The target is the hybrid cluster protein-associated redox disulfide domain protein from Phaeobacter.

Target sequence: MPPPKLDDPDLPLDILMTTWPETVRVFMDHDMLCVGCMVSPFHSVSEACAEYHLDEEVFRAALADAVELARQNRG

Starting nanobody, numbered sequentially along the chain: QVQLQESGGGLVQAGGSLRLSCAASGSISSFEIVGWYRQAPGKQRELVAHSVRGYGTAYADSVKGRFTISRDNAKNTVYLQMNSLKPEDTAVYYCNALRLTDDYGADMYWGQGTQVTVSS

Predicted starting complex, target first:
Amino acid sequence: MPPPKLDDPDLPLDILMTTWPETVRVFMDHDMLCVGCMVSPFHSVSEACAEYHLDEEVFRAALADAVELARQNRG
Amino acid sequence: QVQLQESGGGLVQAGGSLRLSCAASGSISSFEIVGWYRQAPGKQRELVAHSVRGYGTAYADSVKGRFTISRDNAKNTVYLQMNSLKPEDTAVYYCNALRLTDDYGADMYWGQGTQVTVSS
Repeated sequence: MPPPKLDDPDLPLDILMTTWPETVRVFMDHDMLCVGCMVSPFHSVSEACAEYHLDEEVFRAALADAVELARQNRG
Repeated sequence: QVQLQESGGGLVQAGGSLRLSCAASGSISSFEIVGWYRQAPGKQRELVAHSVRGYGTAYADSVKGRFTISRDNAKNTVYLQMNSLKPEDTAVYYCNALRLTDDYGADMYWGQGTQVTVSS
């Protein structure tokens, strides 16, 4: 299997969050993992953005930034 | 760092129940997300259930209503209660835990897995 890609439009969130655990903070900052929230780990980024009325390109940029920041902090 | 050890797997008849345990060597109250995954032979590992600290739980559609994830912070243990088991639940079950860190990263830990086999 090829490795997951962060920008894969069909990637389930559970795979995304386990592949890049630092992205969990982005989801939590947007209140996507709270009690009564509509986002499930079986959704995609596109579905989560649609549910929360977020700009997908902006949200994907935030995910990419989190991955890059974590990489830089680890050296 | 943190060690996760699963137990409670085994052979069970369809319709039966099992409770899986995942004992942590450190406090589970520090983990934002704990969860159970499973992998059947020749298939990808899939999420079964997860619990987000202070928030809620989510379940795969195939197990909803039959499986329950829970935490016992006093025992540093995560549980998966599995009821009404079916042969398609046969897999190795893995415990997973994730903690956010002060450096804007995260620590993620996996257990070694426990085999669940459901016979018809």

All structures and binding outcomes here are computed predictions, not laboratory measurements.

## Step 1: T57N, L98I

How would T57N and L98I change the binder's engagement with the target?

Prediction: They strengthen it. In the binder's CDR3 loop, I98 lies against the target's helical P21 and V24, as leucine did. Position 57 makes no lasting contact either way. Isoleucine may fit this nonpolar patch better, but the contacts do not explain the gain. Both changes carry forward into the reference, the best design so far.

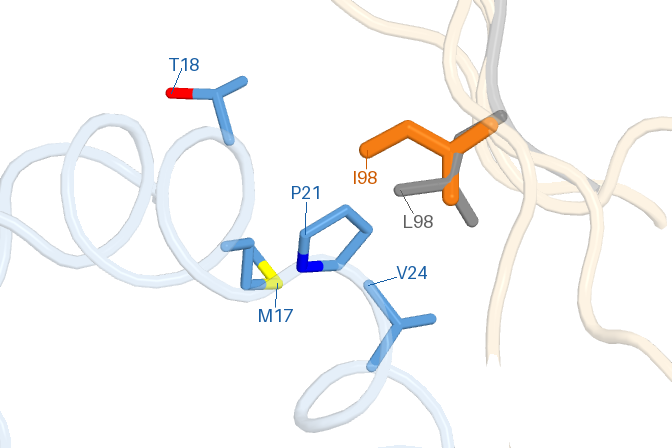
L98I, with the old side chain gray, the new one orange, and target M17, T18, P21 and V24 blue. Here and below, any dashes link polar atoms that lie close in one sampled model; the description keeps to bonds found in a majority of the models.

## Step 2: A58Y, Y59M, I98Y, Y104Q

Are A58Y, Y59M, I98Y and Y104Q favourable for binding?

Prediction: No, unfavourable. Y58 adds a hydrogen bond to target S40, and Y98 reaches target M17. However, Q104 gives up target L69, M59 loses a faint contact with target F42, and binder L100 leaves target V24. The new contacts apparently fail to repay the lost packing.

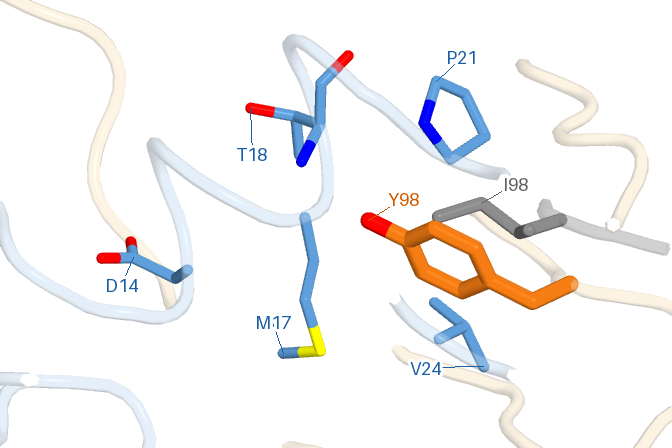
I98Y beside target M17, P21 and V24.

## Step 3: Y59H, N96F, G105I

What do Y59H, N96F and G105I do to affinity?

Prediction: They lower it sharply, leaving no reliable bound structure. In the reference, Y59 and N96 only graze the target, while the G105 backbone hydrogen-bonds to target R25. Glycine allows backbone shapes that isoleucine resists, so a distorted CDR3 is one possible cause.

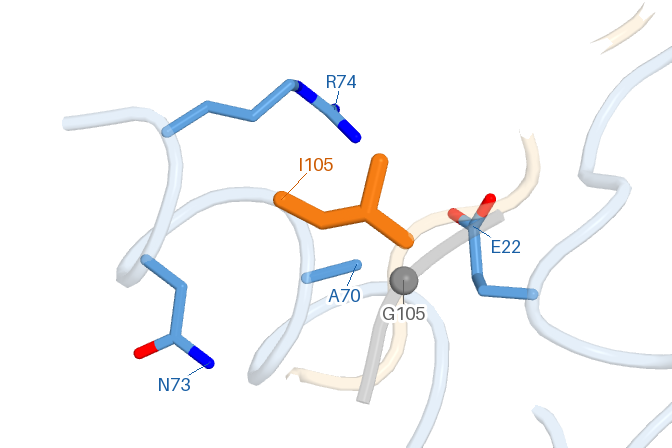
G105I laid onto the earlier pose, near target E22, A70, N73 and R74.

## Step 4: I33L, V52L

Do I33L and V52L make the binder stick better?

Prediction: No, binding stays roughly where it was. In CDR2, L52 keeps target L33 and adds M28. Meanwhile binder position 33, in CDR1, loosens against target V24, and binder Y55 loses target L33. Gains and losses may cancel, and the reference stands.

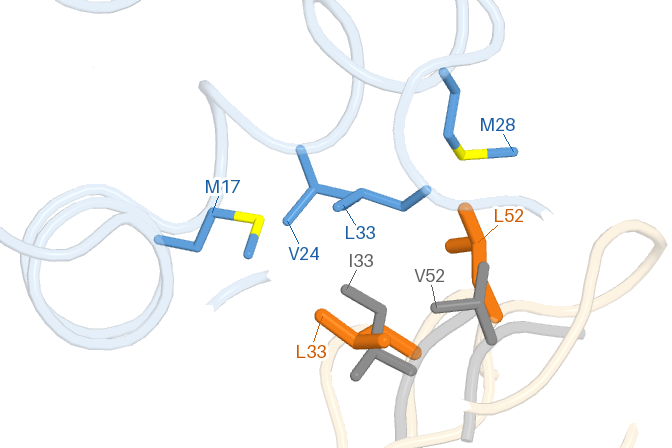
V52L and I33L with target M17, V24, M28 and L33.

## Step 5: E32R, Y55H, T101I, Y104R

Is binding worse or better with E32R, Y55H, T101I and Y104R?

Prediction: Much worse, and the binder cannot be placed with confidence. The replaced residues met target R25, M28, L33, C34 and L69. An arginine at 104 might repel target R25, but any of these changes could contribute.

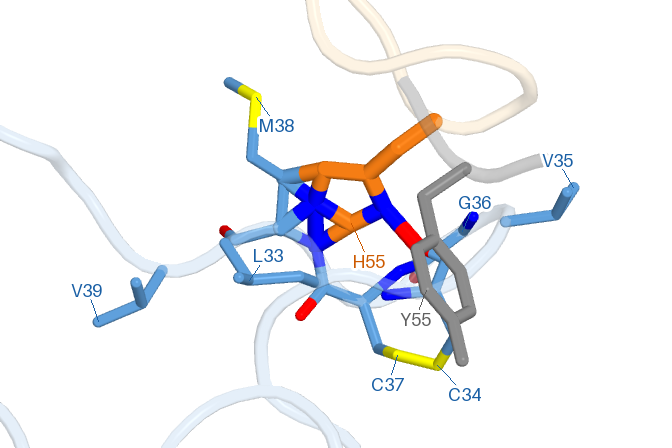
Y55H beside the target stretch from L33 to V39.

## Step 6: I33L, V52A, N57A, Y104G

What would you expect from I33L, V52A, N57A and Y104G?

Prediction: Expect stronger binding. Binder L33 holds target V24, A57 stays off the interface, and binder D103 now rests against target N73. Yet A52 and G104 only brush surfaces their larger predecessors covered. Glycine may let CDR3 settle differently, though the contacts offer no clear explanation. All four changes enter the reference.

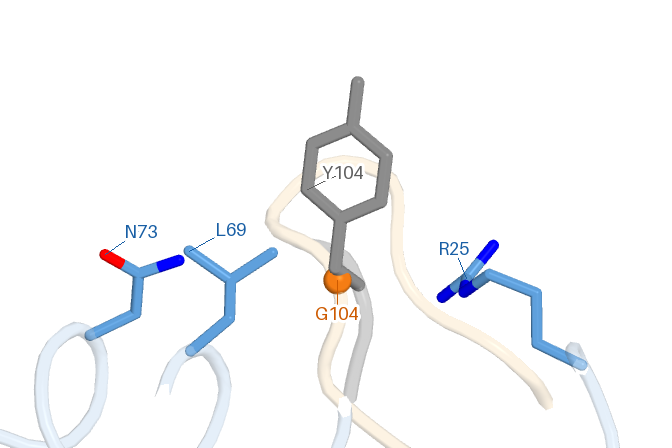
Y104G with target R25, L69 and N73.

## Step 7: L33F, H50F

How would L33F and H50F in the binder alter engagement?

Prediction: They weaken it. F50 gains a contact with target P41, but F33 loses leucine's hold on target V24. A rigid aromatic ring may suit that spot less well than an aliphatic chain.

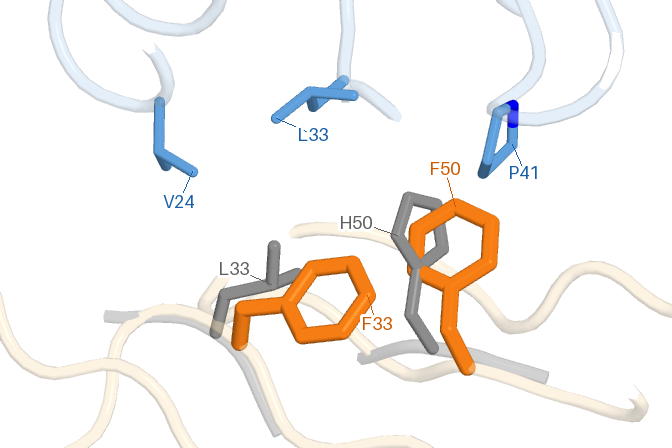
H50F and L33F with target V24, L33 and P41.

## Step 8: R53H, I98R, L100F, D103Y

Would you call R53H, I98R, L100F and D103Y favourable?

Prediction: No, strongly unfavourable, with no dependable complex. R53 was marginal, but I98 and L100 covered target P21, V24 and R25, and D103 met target N73. Burying arginine's charge against proline and valine is a plausible cost.

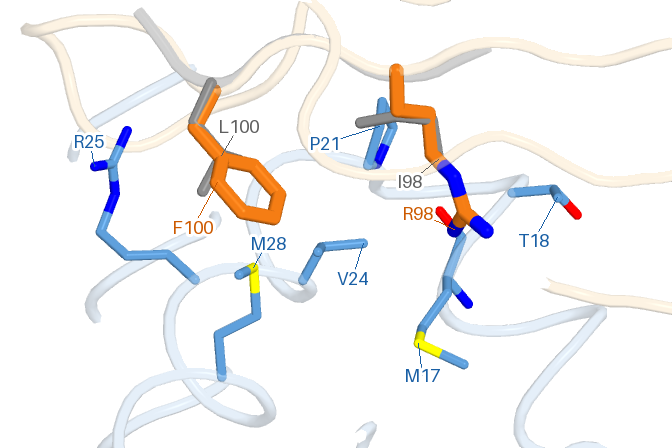
L100F and I98R laid onto the earlier pose, near target P21, V24, R25 and M28.

## Step 9: Y55M, G56T, L100D, D103H

What happens to affinity with Y55M, G56T, L100D and D103H?

Prediction: It falls steeply, and the binder's placement becomes uncertain. Methionine lacks the ring and hydroxyl of Y55, which lay on target M28, L33 and C34 and hydrogen-bonded to D31. Aspartate at 100 would bring charge to the nonpolar target V24. Either could hurt.

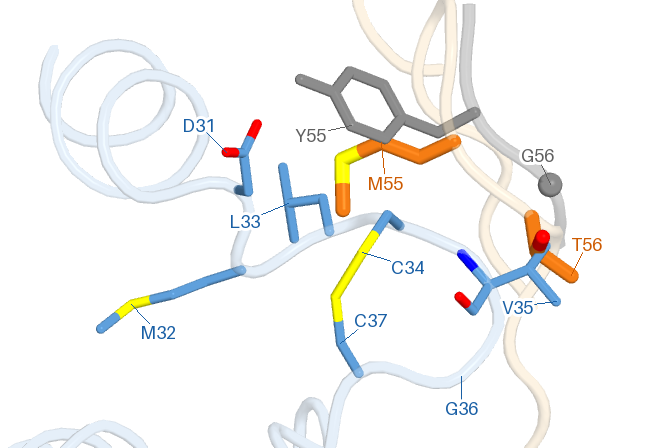
Y55M and G56T laid onto the earlier pose, beside target D31 through C37.

## Step 10: E32D, D103N, A106D

Does the binder hold on better with E32D, D103N and A106D?

Prediction: No, binding is far worse. D32 and N103 preserve the contacts with target M28 and N73. D106 still touches target P21 and gains a hydrogen bond to the backbone of target E22, but it also sits near that glutamate's negative charge. Repulsion is the likeliest explanation.

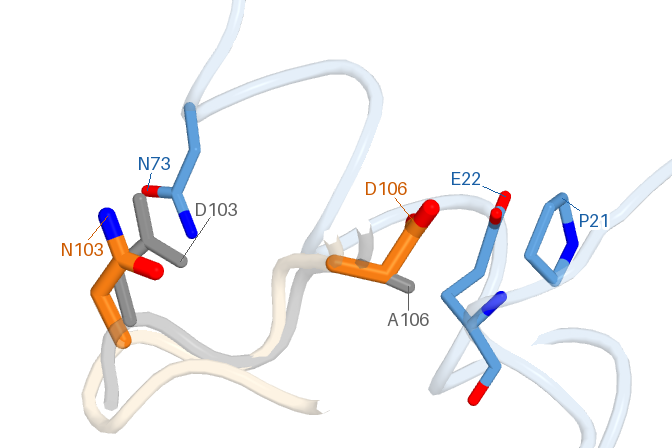
A106D and D103N with target P21, E22 and N73.

## Step 11: E32P, H50A, G56V, L100W

Is binding better or worse with E32P, H50A, G56V and L100W?

Prediction: Far worse, without a trustworthy bound arrangement. H50 and G56 had little contact to lose, whereas E32 met target M28 and L100 met target V24 and R25. Proline could bend CDR1, or tryptophan could crowd the helix, but the cause is unresolved.

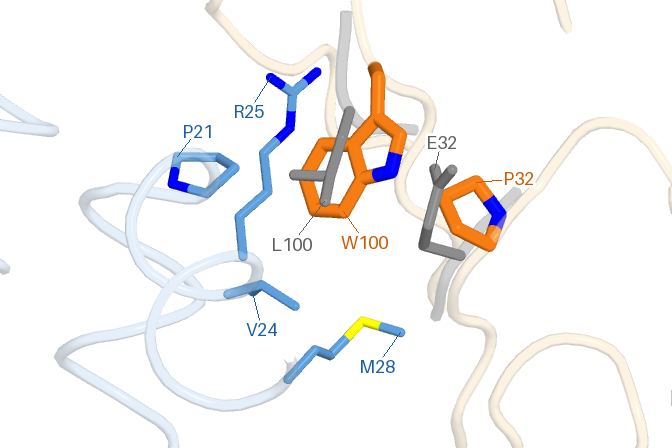
L100W and E32P with target P21, V24, R25 and M28.

## Step 12: I98V, L100W, G104V

What should we expect of I98V, L100W and G104V?

Prediction: Expect much weaker binding. W100 adds target M28 and V104 settles against target L69 and N73, but the shorter V98 loses target V24 and scarcely reaches P21. Backbone hydrogen bonding to target R25 moves from binder T101 to D102 and D103, and D103 releases target N73. This suggests that CDR3 rearranges into a poorer fit.

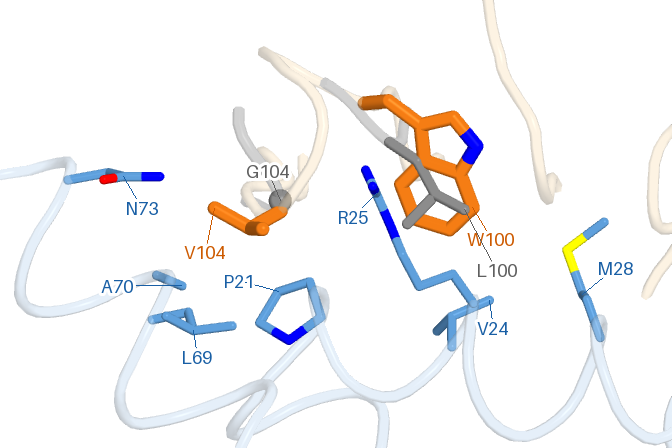
L100W and G104V with target V24, R25, M28, L69 and N73.

## Step 13: E32V, Y55R, G104E, G105I

How would E32V, Y55R, G104E and G105I affect engagement?

Prediction: They weaken it. The binder shifts, with V32 spreading over target V24, M28 and L33, while E104 remains peripheral. R55 loses tyrosine's packing and its bond to target D31, and binder positions 101 and 105 lose their backbone bonds to target R25. The added nonpolar contact seems insufficient compensation.

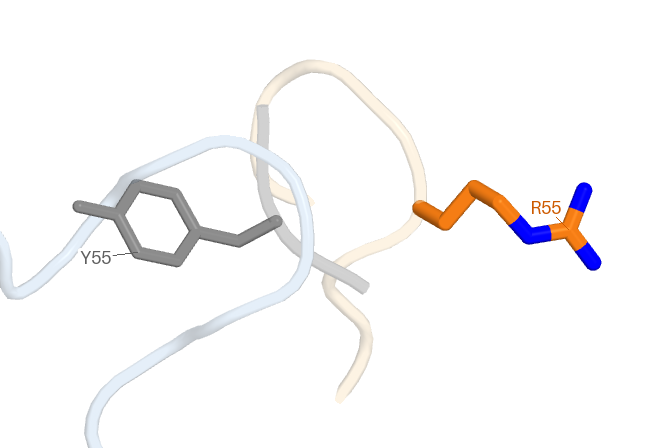
Y55R, with the old binder laid onto the new pose.

## Step 14: A52N, L100M, G104Y

Are A52N, L100M and G104Y a favourable combination?

Prediction: Yes, favourable. Where alanine only skimmed target L33, N52 nestles against target L33 and M38 and hydrogen-bonds to the backbone of C34 and C37. A small amide suits a loop with exposed backbone groups. M100 extends to target M28, and Y104 regains target L69, although binder Y55 leaves target M28 and L33. This becomes the reference.

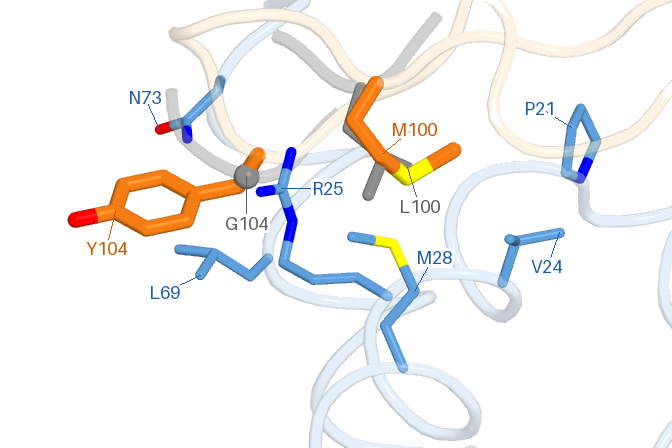
L100M and G104Y with target V24, R25, M28 and L69.

## Step 15: M100L, Y104G

What do M100L and Y104G do to affinity?

Prediction: Nothing meaningful; it holds steady. L100 covers target V24, R25 and M28 as methionine did, while G104 merely grazes target L69. This variant undoes all of step 14 except A52N, which points to the asparagine as the source of that gain. The reference keeps M100 and Y104.

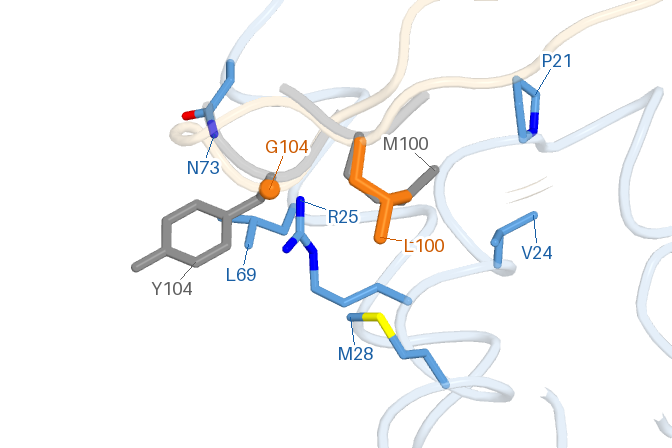
M100L and Y104G with target V24, R25, M28 and L69.

## Step 16: L33S, N52V, Y104F

Do L33S, N52V and Y104F make the binder stick better?

Prediction: No, binding is much worse, and no convincing complex emerges. Valine cannot make asparagine's side-chain bonds to the target loop, and serine offers little to the nonpolar target M17, V24 and L33. Since position 104 tolerates even glycine, phenylalanine there is the least likely cause.

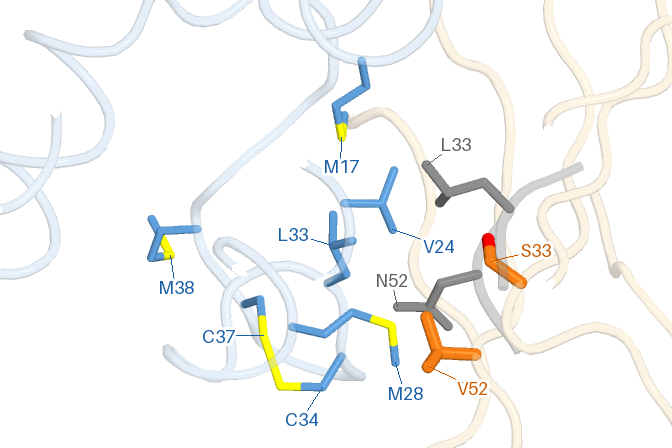
N52V and L33S with target M17, V24, L33, C34, C37 and M38.

## Step 17: G54K, Y55R

Is binding worse or better with G54K and Y55R?

Prediction: Far worse. G54 shared a backbone-to-backbone hydrogen bond with target G36, whereas K54 and R55 only brush target V35. Binder N52 also loses its bond to target C37. Glycine probably permits a close approach between the loops that lysine does not.

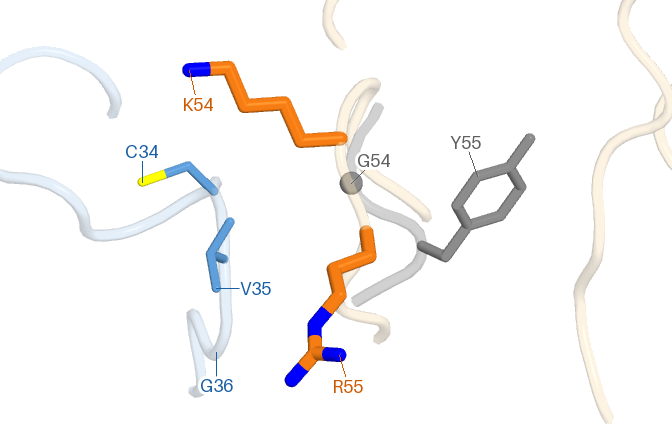
G54K and Y55R with target C34, V35 and G36.

## Step 18: S51N, M100V, Y104H, G105Y

What would you expect with S51N, M100V, Y104H and G105Y?

Prediction: Expect much weaker binding. H104 retains target L69, V100 falls short of target M28, and Y105 trades the backbone bond to target R25 for a bond to N73. Beside the new N51, binder N52 loses its bonds to target C34 and C37, which may be the costliest effect.

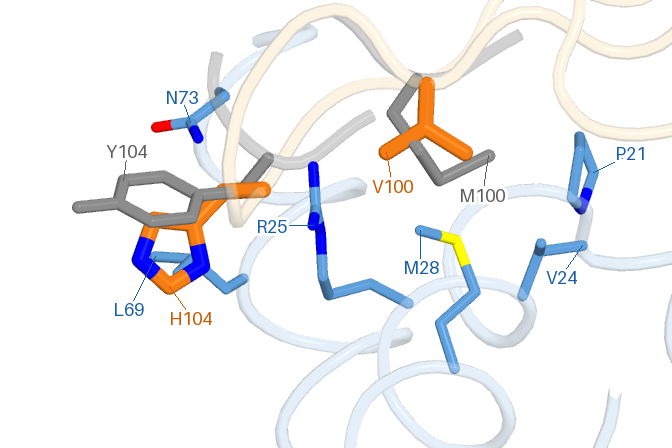
M100V and Y104H with target V24, R25, M28 and L69.

## Step 19: Y55S, Y104L

How would Y55S and Y104L change engagement?

Prediction: They leave it about the same. Y55 now makes only glancing contact with target G36, so serine sacrifices little. L104 keeps target L69 and adds R25. Neither aromatic ring appears essential here, and the reference stands.

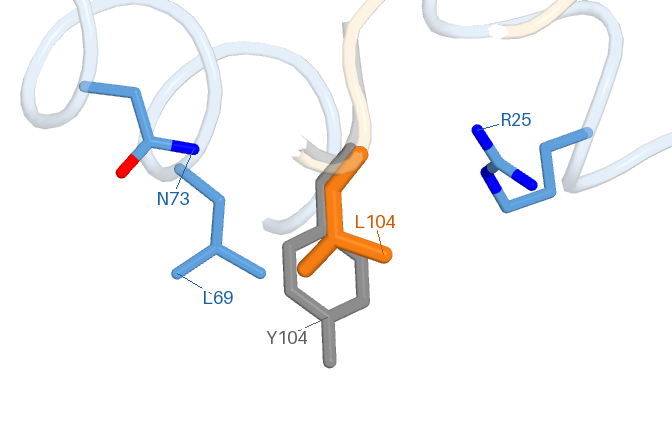
Y104L with target R25, L69 and N73.

## What the target wants

The best design is that of step 14, which differs from the start by I33L, V52N, T57A, L98I and L100M. It is predicted to bind far better than the starting nanobody, with moderate confidence in the modelled interface.

Final sequence: QVQLQESGGGLVQAGGSLRLSCAASGSISSFELVGWYRQAPGKQRELVAHSNRGYGAAYADSVKGRFTISRDNAKNTVYLQMNSLKPEDTAVYYCNAIRMTDDYGADMYWGQGTQVTVSS

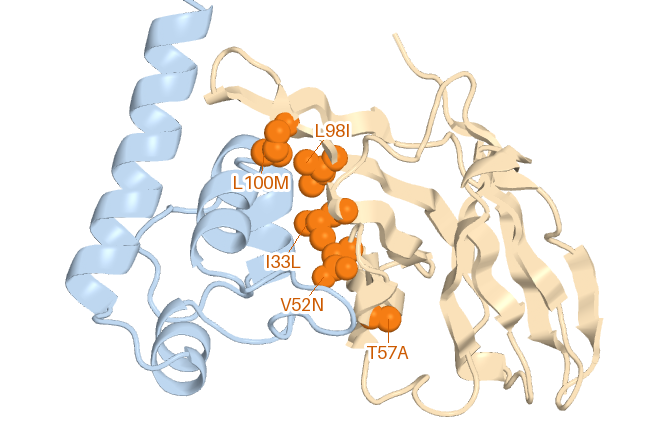
The final complex, with the target pale blue, the binder pale orange, and side chains that differ from the start as orange spheres.

Against the target's helical face of M17, P21, V24 and M28, the predictions favour medium-sized nonpolar side chains on the binder: leucine at 33, isoleucine at 98, and methionine or leucine at 100. Binder E32, A106 and M108 extend this patch, while L47, H50, A58 and A60 cover target P41 and F42.

At the target loop from L33 to M38, they favour hydrogen bonds to the backbone. Asparagine at binder position 52 is the best-supported single choice, with glycine at 54 beside it. In CDR3, they favour preserving the backbone bonds from T101 and G105 to target R25, and from D103 to target N73. Binder position 104 is permissive, as is 55 in the final design, at least toward serine.

The predictions argue against aromatic, charged or undersized residues at binder positions 33, 98 and 100, replacing G54 or G105, and a negative charge at 106 near target E22. Each of these was tried alongside other changes, so these warnings remain inferences.